# Fitting a nanobody to the helical surface of ZapA

A surface that mixes oily and charged groups poses two problems at once. A binder must cover the nonpolar side chains closely, yet any charge it shields from water needs a new polar partner. The site considered here, on cell division protein ZapA from Geothermobacter hydrogeniphilus, is of this kind: its helices display aromatic and aliphatic side chains among several carboxylates and an arginine.

Target sequence: MRSPAVKRATQVTILGQPYTVRSDSTPEQIARVADFVNEQLTAVAQAAPTADTRHITVLTLLNIAGSYLELQAEQGGADQRRLQDLIERIDRAEAR

Starting nanobody (VHH): QVQLVESGGGLVQAGDSLRLSCAASGRNLIFYEMGWFRQAPGKERERVASISPAGSRTDYADSVKGRFTISRDNAKRTLYLQMNTLKPEDTAVYYCAAEDLNGVTYWGQGTQVTVSS

In silico complex, binder last:
């Protein structure tokens, strides 16, 4: 069944900067996503206090993407061990 | 699809402390808000404490504020509840919970805490 999509404009603040998000999602869902993103960015900034905003943003995107791949591997069957090994290698490389 | 296993429950005296642990599967716990809930006999399950994905925000039921502390260690894939100054009213089955970004909640099987007067 297909419903007419109602695109809402919801404003969120990411690292102190406003963004307008147009989406079928409710303002509450968009706020939840924005809160998650801000918390991840803040955690990376605390771990790298001298990094500029671009660097923090890139590291945060890599962390989220790597974590998403790990989650996908846990739900999948056949290649879960290989994906976990890759993530651990990335973590060790970042620690150097 | 996180799997959650609680431990650390038991029988203690009023005024004692107890620490609950919840072992979670996977290394990707950053997508989950986590929490502790409890259910006493004849009562509905109630939220005790919750903690945001990175641990920067915590929240507590009024009945446990100042006595209980929630924490998480994402490297060890573990959620904790430190329970100080336990009261008979804290007697319940305690459940670990994880909520994903879509609002889906995953539950552990629970651990019994009994506080005798």

All structures and binding effects described here are computed predictions, and none has been measured. Numbering runs sequentially along each chain rather than by an antibody scheme. Target residues are marked as ZapA's, and all others belong to the binder.

Initially, all three binding loops touch ZapA Phe36. CDR1 also lays Phe31 against ZapA Ile64, Ser67, Tyr68 and Leu71, CDR2 gathers hydrogen bonds around ZapA Glu39, and CDR3 makes a backbone hydrogen bond with ZapA Arg32. Each candidate is made from the running best and compared with it, beginning with this design.

## The loops around ZapA Phe36 and Glu39

For P53L, predicted binding to the target is lower. Pro53 in CDR2 rests against ZapA Phe36, whereas the leucine candidate cannot be placed on the target with confidence. Leucine may give up proline's backbone restraint without supplying useful contacts in return.

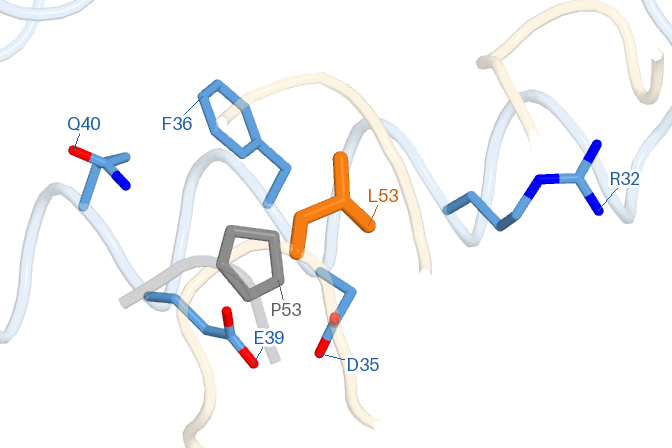
P53L beside ZapA Phe36 and Glu39, with the old side chain gray, the new one orange and target residues blue. The close-ups each come from a single predicted structure, whose polar contacts are dashed; a bond that most other predictions lack is treated as absent in the text.

The binder is next altered by R27Y/I30V/S52H, and its modelled grip loosens. Arg27 lies against ZapA Glu70, Ile30 touches ZapA Phe36 and Ser67, and Ser52 hydrogen-bonds to ZapA Glu39. The changes remove a positive charge, shorten a nonpolar side chain and replace a small hydroxyl with a ring. No reliable pose emerges to show which matters most.

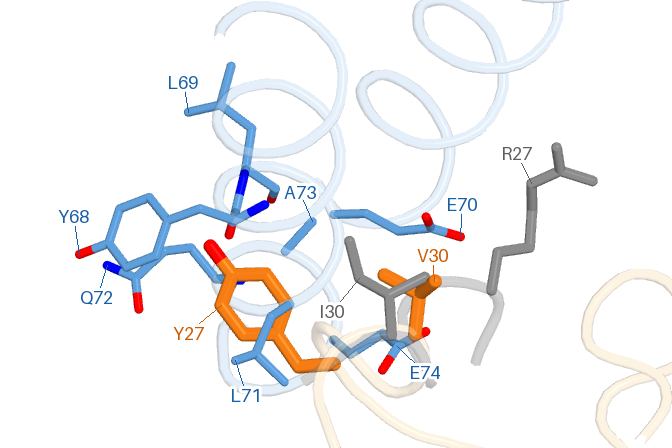
R27Y and I30V laid onto the earlier pose, with ZapA Glu70, Leu71 and Glu74.

The computed verdict on A54S/D100N/L101F is reduced binding. Ala54 sits against ZapA Glu39 and Leu101 against ZapA Phe36, while Asp100 has no stable partner. Phenylalanine might fit poorly in leucine's place, but the candidate's position is uncertain and the three effects cannot be separated.

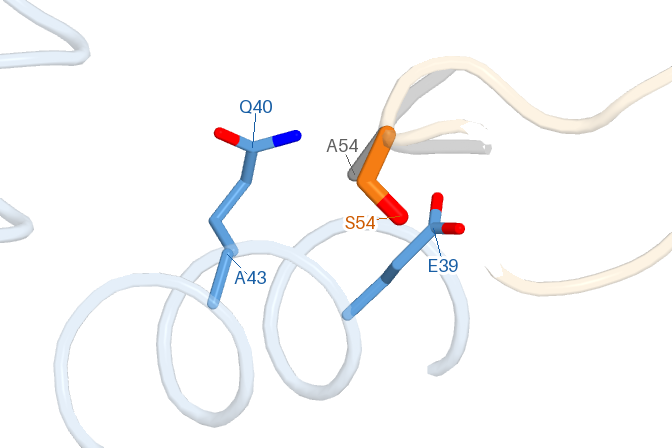
A54S laid onto the earlier pose, near ZapA Glu39, Gln40 and Ala43.

If the binder is changed by G26R/P53W/S56H, it is expected to bind more strongly. Gly26 only grazes ZapA Glu74, whereas Arg26 forms a salt bridge with it, touches ZapA Leu71 and hydrogen-bonds to ZapA Gln75. Trp53 spreads across ZapA Arg32, Asp35, Phe36 and Glu39, with a hydrogen bond to the aspartate. An indole, offering both a broad face and an NH donor, seems well matched to this mixed patch. His56 trades serine's hydrogen bonds with ZapA Glu39 for packing that extends to ZapA Thr42 and Ala43.

Nearby, Arg57 pairs with ZapA Asp35, and Glu33 pairs with ZapA Arg32 while approaching the like charge of that same aspartate. No single change can take the credit, and all three are carried forward.

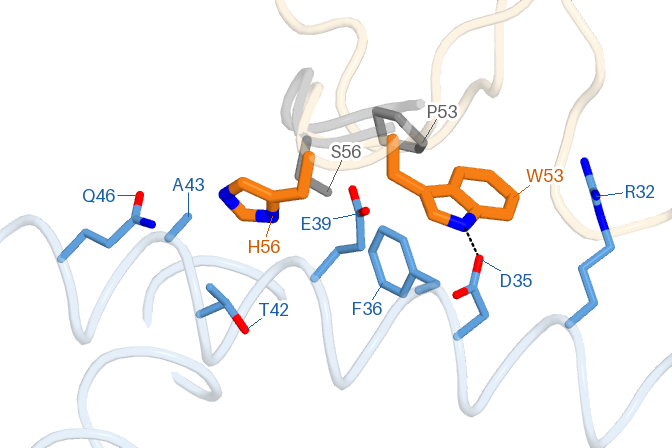
P53W and S56H with ZapA Arg32, Asp35, Phe36, Glu39, Thr42 and Ala43.

With R27I/H56K/N102T included, the binder is predicted to underperform the running best. Ile27 gives up arginine's contacts with ZapA Glu70 and Glu74 and only brushes ZapA Leu71. Lys56 gains a hydrogen bond to ZapA Gln46 but leaves ZapA Thr42 and Ala43, while position 102 has little contact either way. Arg26 and Ile30 also lose packing, so thinner coverage may explain the decline.

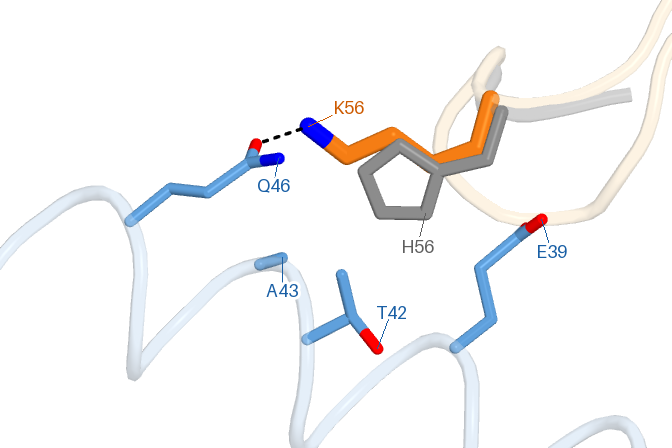
H56K among ZapA Glu39, Thr42, Ala43 and Gln46.

## CDR3 and the region of ZapA Arg32

For L101Y, computed binding is far lower. In the running best, Leu101 leans on ZapA Phe36 and makes a backbone hydrogen bond with ZapA Gln29. Tyrosine leaves no dependable pose. This single change suggests that the site suits a branched aliphatic group better than a long, hydroxyl-tipped ring, in keeping with the earlier candidate containing L101F.

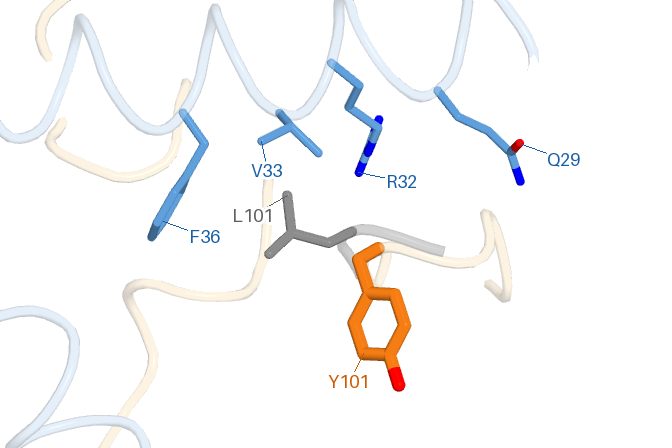
L101Y beside ZapA Gln29, Arg32, Val33 and Phe36.

The binder is altered by S52N/D100E/L101P, and its predicted grip loosens sharply. The original residues hydrogen-bond to ZapA Glu39, Arg32 and Gln29 respectively, the last two through backbone bonds. Proline lacks an amide hydrogen and could distort CDR3, and asparagine may not reproduce serine's geometry. Without a trustworthy pose, both explanations remain conjecture.

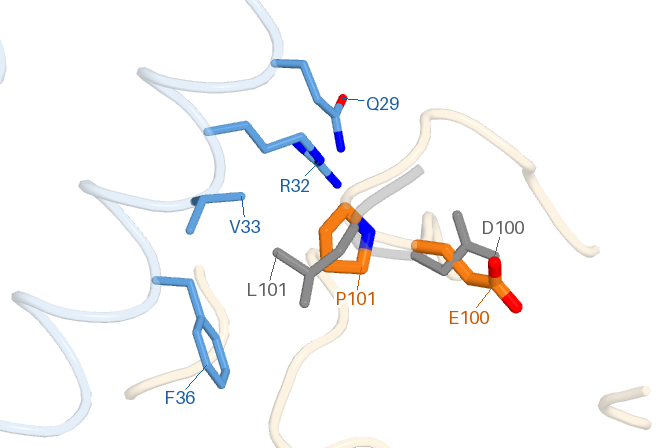
L101P and D100E laid onto the earlier pose, near ZapA Gln29, Arg32 and Phe36.

The modelled verdict on A54N/H56K/E99D is greatly reduced binding. Ala54 and His56 both lie against ZapA Glu39, and Glu99 forms a salt bridge with ZapA Arg32. Reshaping CDR2 while shortening that acid may disturb two regions together, although the new complex is too uncertain to confirm this.

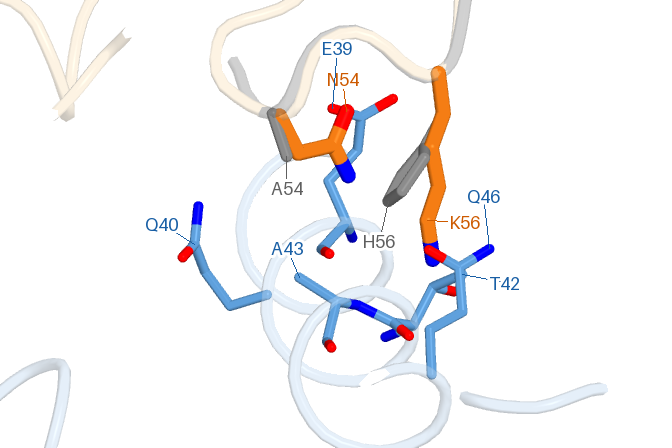
H56K and A54N laid onto the earlier pose, near ZapA Glu39, Thr42 and Ala43.

If the binder receives R27S/E99R/N102R, it is predicted to bind more strongly. The direct contacts do not explain why. Ser27 only skims ZapA Leu71 and Glu74, and Arg102 hardly reaches ZapA Gln29 and Arg32. Arg99 keeps the packing and backbone hydrogen bond with ZapA Arg32 but replaces a salt bridge with a like-charge pairing.

The benefit may arise elsewhere: although Arg26 leaves ZapA Leu71, Asn28 settles against ZapA Ser67 and framework Arg77 gains a salt bridge with ZapA Glu74. This candidate becomes the running best.

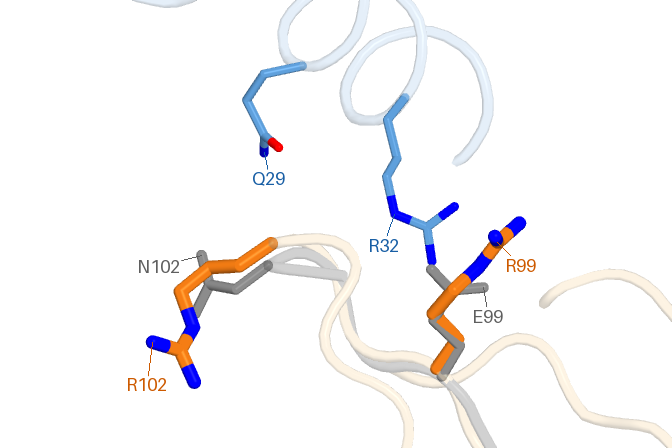
E99R and N102R beside ZapA Gln29 and Arg32.

## The CDR1 and CDR2 contact surfaces

As long as F31I is included, the binder is expected to trail the running best. Phe31 spans ZapA Phe36, Ser67, Tyr68 and Leu71, but isoleucine reaches only the first and last. Asn28 also slips off ZapA Ser67, and a new hydrogen bond from Ser27 to ZapA Glu74 does not compensate. The flat ring probably fills this space more completely.

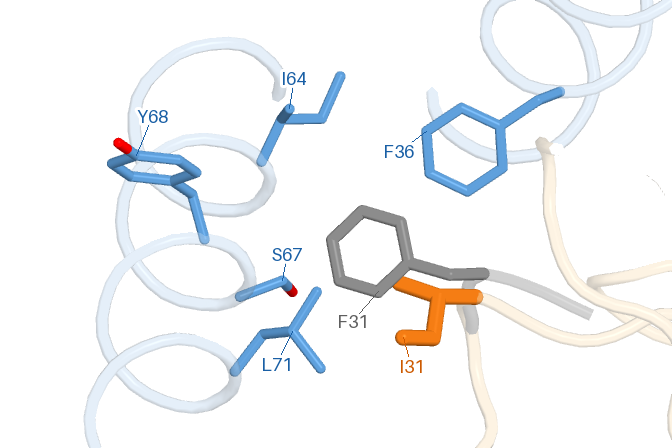
F31I among ZapA Phe36, Ile64, Ser67, Tyr68 and Leu71.

For S27D/R99S/R102P, predicted binding is much lower. Asp27 brings a negative charge toward ZapA Glu74, Ser99 loses nearly all contact with ZapA Arg32, and Pro102 remains peripheral. Asn28 loses its contacts with ZapA Ser67 and Glu70, while His56 leaves ZapA Thr42 and gains a backbone hydrogen bond with ZapA Glu39. Repulsion and lost packing may both contribute.

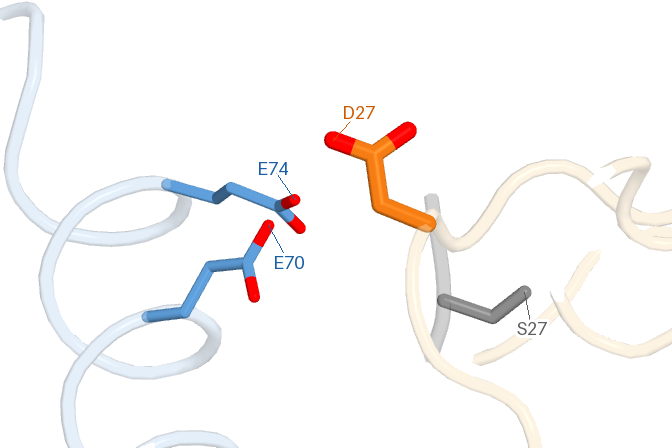
S27D near ZapA Glu70 and Glu74, with the old binder laid onto the new pose.

The binder is altered by A54F, which loosens its computed grip. Phenylalanine keeps alanine's contacts with ZapA Glu39 and adds ZapA Gln40 and Ala43, and Ser27 gains a backbone hydrogen bond. However, Trp53 no longer packs against ZapA Asp35, His56 loses a hydrogen bond to ZapA Gln46, and Asn28 leaves ZapA Ser67. The larger residue appears to gain its contacts at the expense of others.

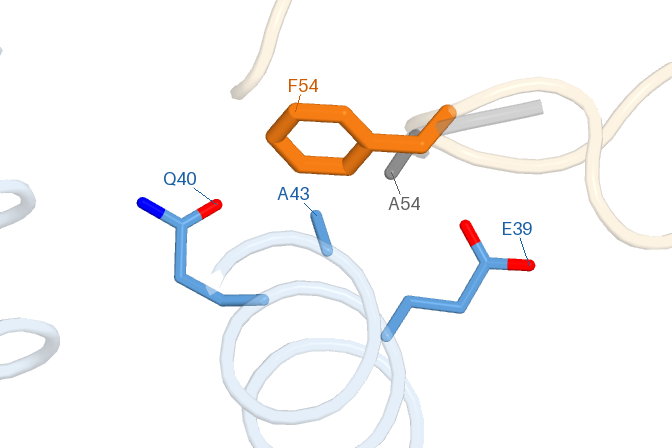
A54F beside ZapA Glu39, Gln40 and Ala43.

The predicted verdict on H56S/R99E/R102L is severely reduced binding. Ser56 and Gly55 recover hydrogen bonds with ZapA Glu39, Glu99 restores the salt bridge with ZapA Arg32, and Leu102 scarcely meets the target. Against this, histidine's contacts with ZapA Thr42, Ala43 and Gln46 disappear, Arg57 loses a salt bridge with ZapA Glu39, and Asn28 releases ZapA Ser67 and Glu70. The restored bonds seem to be worth less than this wider network.

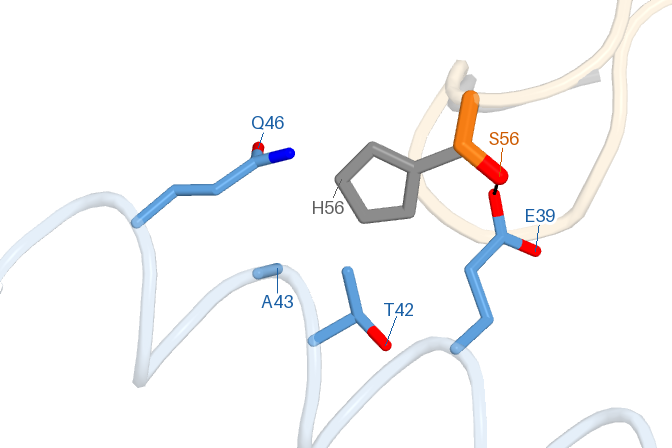
H56S with ZapA Glu39, Thr42, Ala43 and Gln46.

## Along the helix from ZapA Ser67 to Gln75

If the binder is changed by N28P, it is expected to bind more strongly. Asn28 touches ZapA Ser67 and hydrogen-bonds to ZapA Glu70. Proline surrenders that bond but fits against ZapA Ser67, Glu70 and Leu71, and Leu101 gains contact with ZapA Val33. The compact ring probably suits this helical face and may also steady CDR1. Pro28 joins the running best.

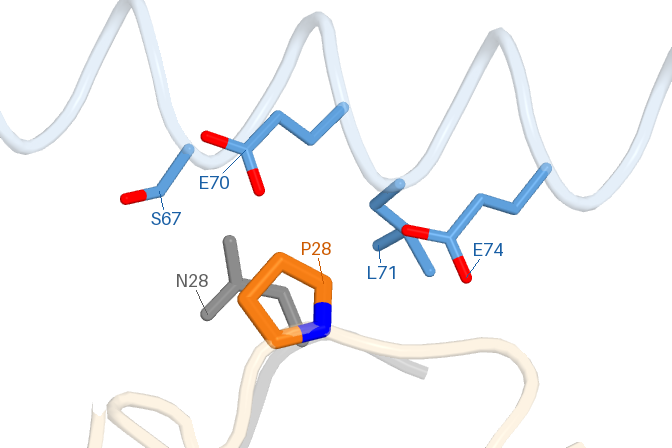
N28P beside ZapA Ser67, Glu70, Leu71 and Glu74.

With R26G/P28A/S52I included, the binder is predicted to fall far behind the running best. Arg26 has a backbone hydrogen bond with ZapA Gln75, Pro28 covers the same helix, and Ser52 bonds to ZapA Glu39. The candidate has no well-defined pose. Glycine and alanine could make CDR1 more flexible, while isoleucine offers the carboxylate no side-chain donor.

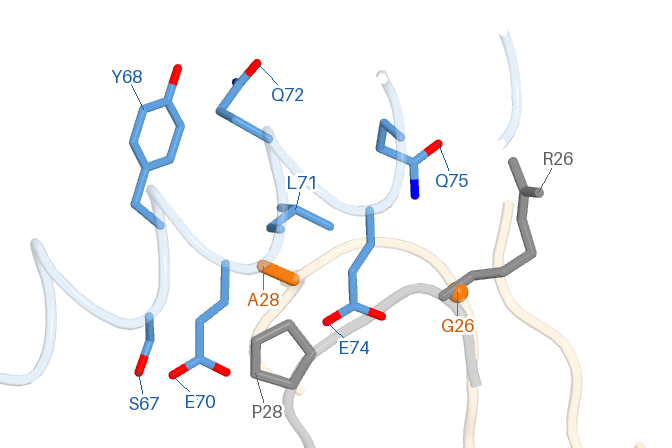
P28A and R26G laid onto the earlier pose, near ZapA Ser67, Leu71 and Gln75.

For R26Y/F31Y/D100L, modelled binding is far lower. Arg26 and Asp100 make backbone hydrogen bonds with ZapA Gln75 and Arg32 respectively, and Phe31 occupies a largely nonpolar patch. Tyr31 might bury an unpaired hydroxyl there, but two charges are also removed, and no reliable pose distinguishes these causes.

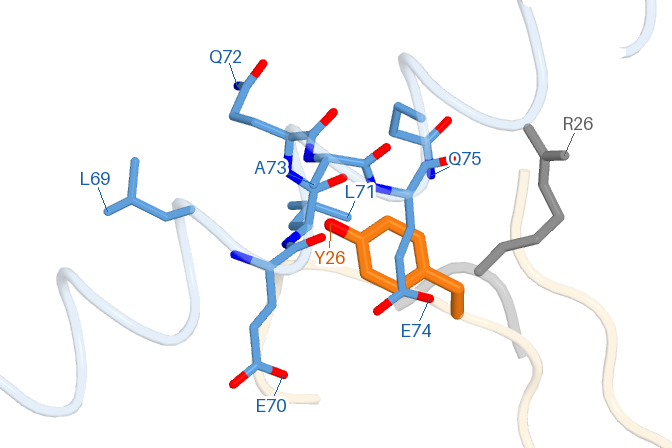
R26Y laid onto the earlier pose, near ZapA Leu71, Glu74 and Gln75.

## The whole interface

The overall best design carries G26R/R27S/N28P/P53W/S56H/E99R/N102R. It is predicted to bind far better than the starting nanobody, and its interface is modelled with confidence.

Final sequence: QVQLVESGGGLVQAGDSLRLSCAASRSPLIFYEMGWFRQAPGKERERVASISWAGHRTDYADSVKGRFTISRDNAKRTLYLQMNTLKPEDTAVYYCAARDLRGVTYWGQGTQVTVSS

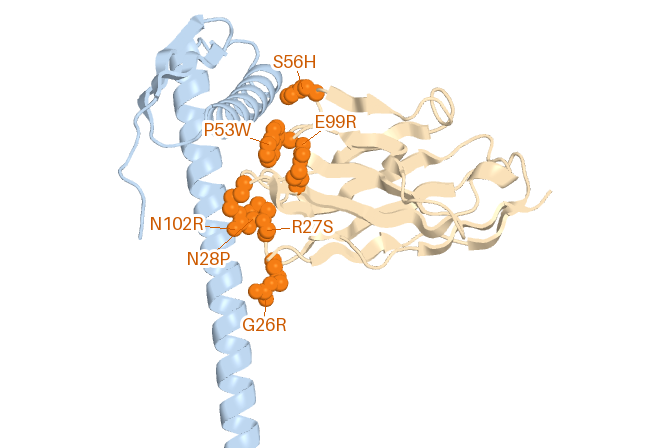
The final complex, with ZapA pale blue, the binder pale orange and side chains that differ from the start as orange spheres.

The predictions favor surrounding ZapA Phe36 with shape-matched nonpolar groups: phenylalanine at binder position 31, leucine at 101 and tryptophan at 53, which also hydrogen-bonds to ZapA Asp35. Proline at 28 adds packing along ZapA Ser67, Glu70 and Leu71. Around ZapA Glu39, they favor small residues that supply hydrogen bonds, namely Ser52, Ala54 and Gly55, with His56 reaching farther along the helix. Arg57 and Arg77 meet the target's acids, while Glu33 and backbone bonds from positions 99 to 101 engage ZapA Arg32. Only the preferences at 28, 31, 54 and 101 among these rest on isolated changes.

The same predictions argue against removing the ring at 31 or placing leucine at 53, a bulky ring at 54 or tyrosine at 101. Above all, they favor keeping the three loops seated together, and discourage adding a contact or salt bridge at the cost of the surrounding fit.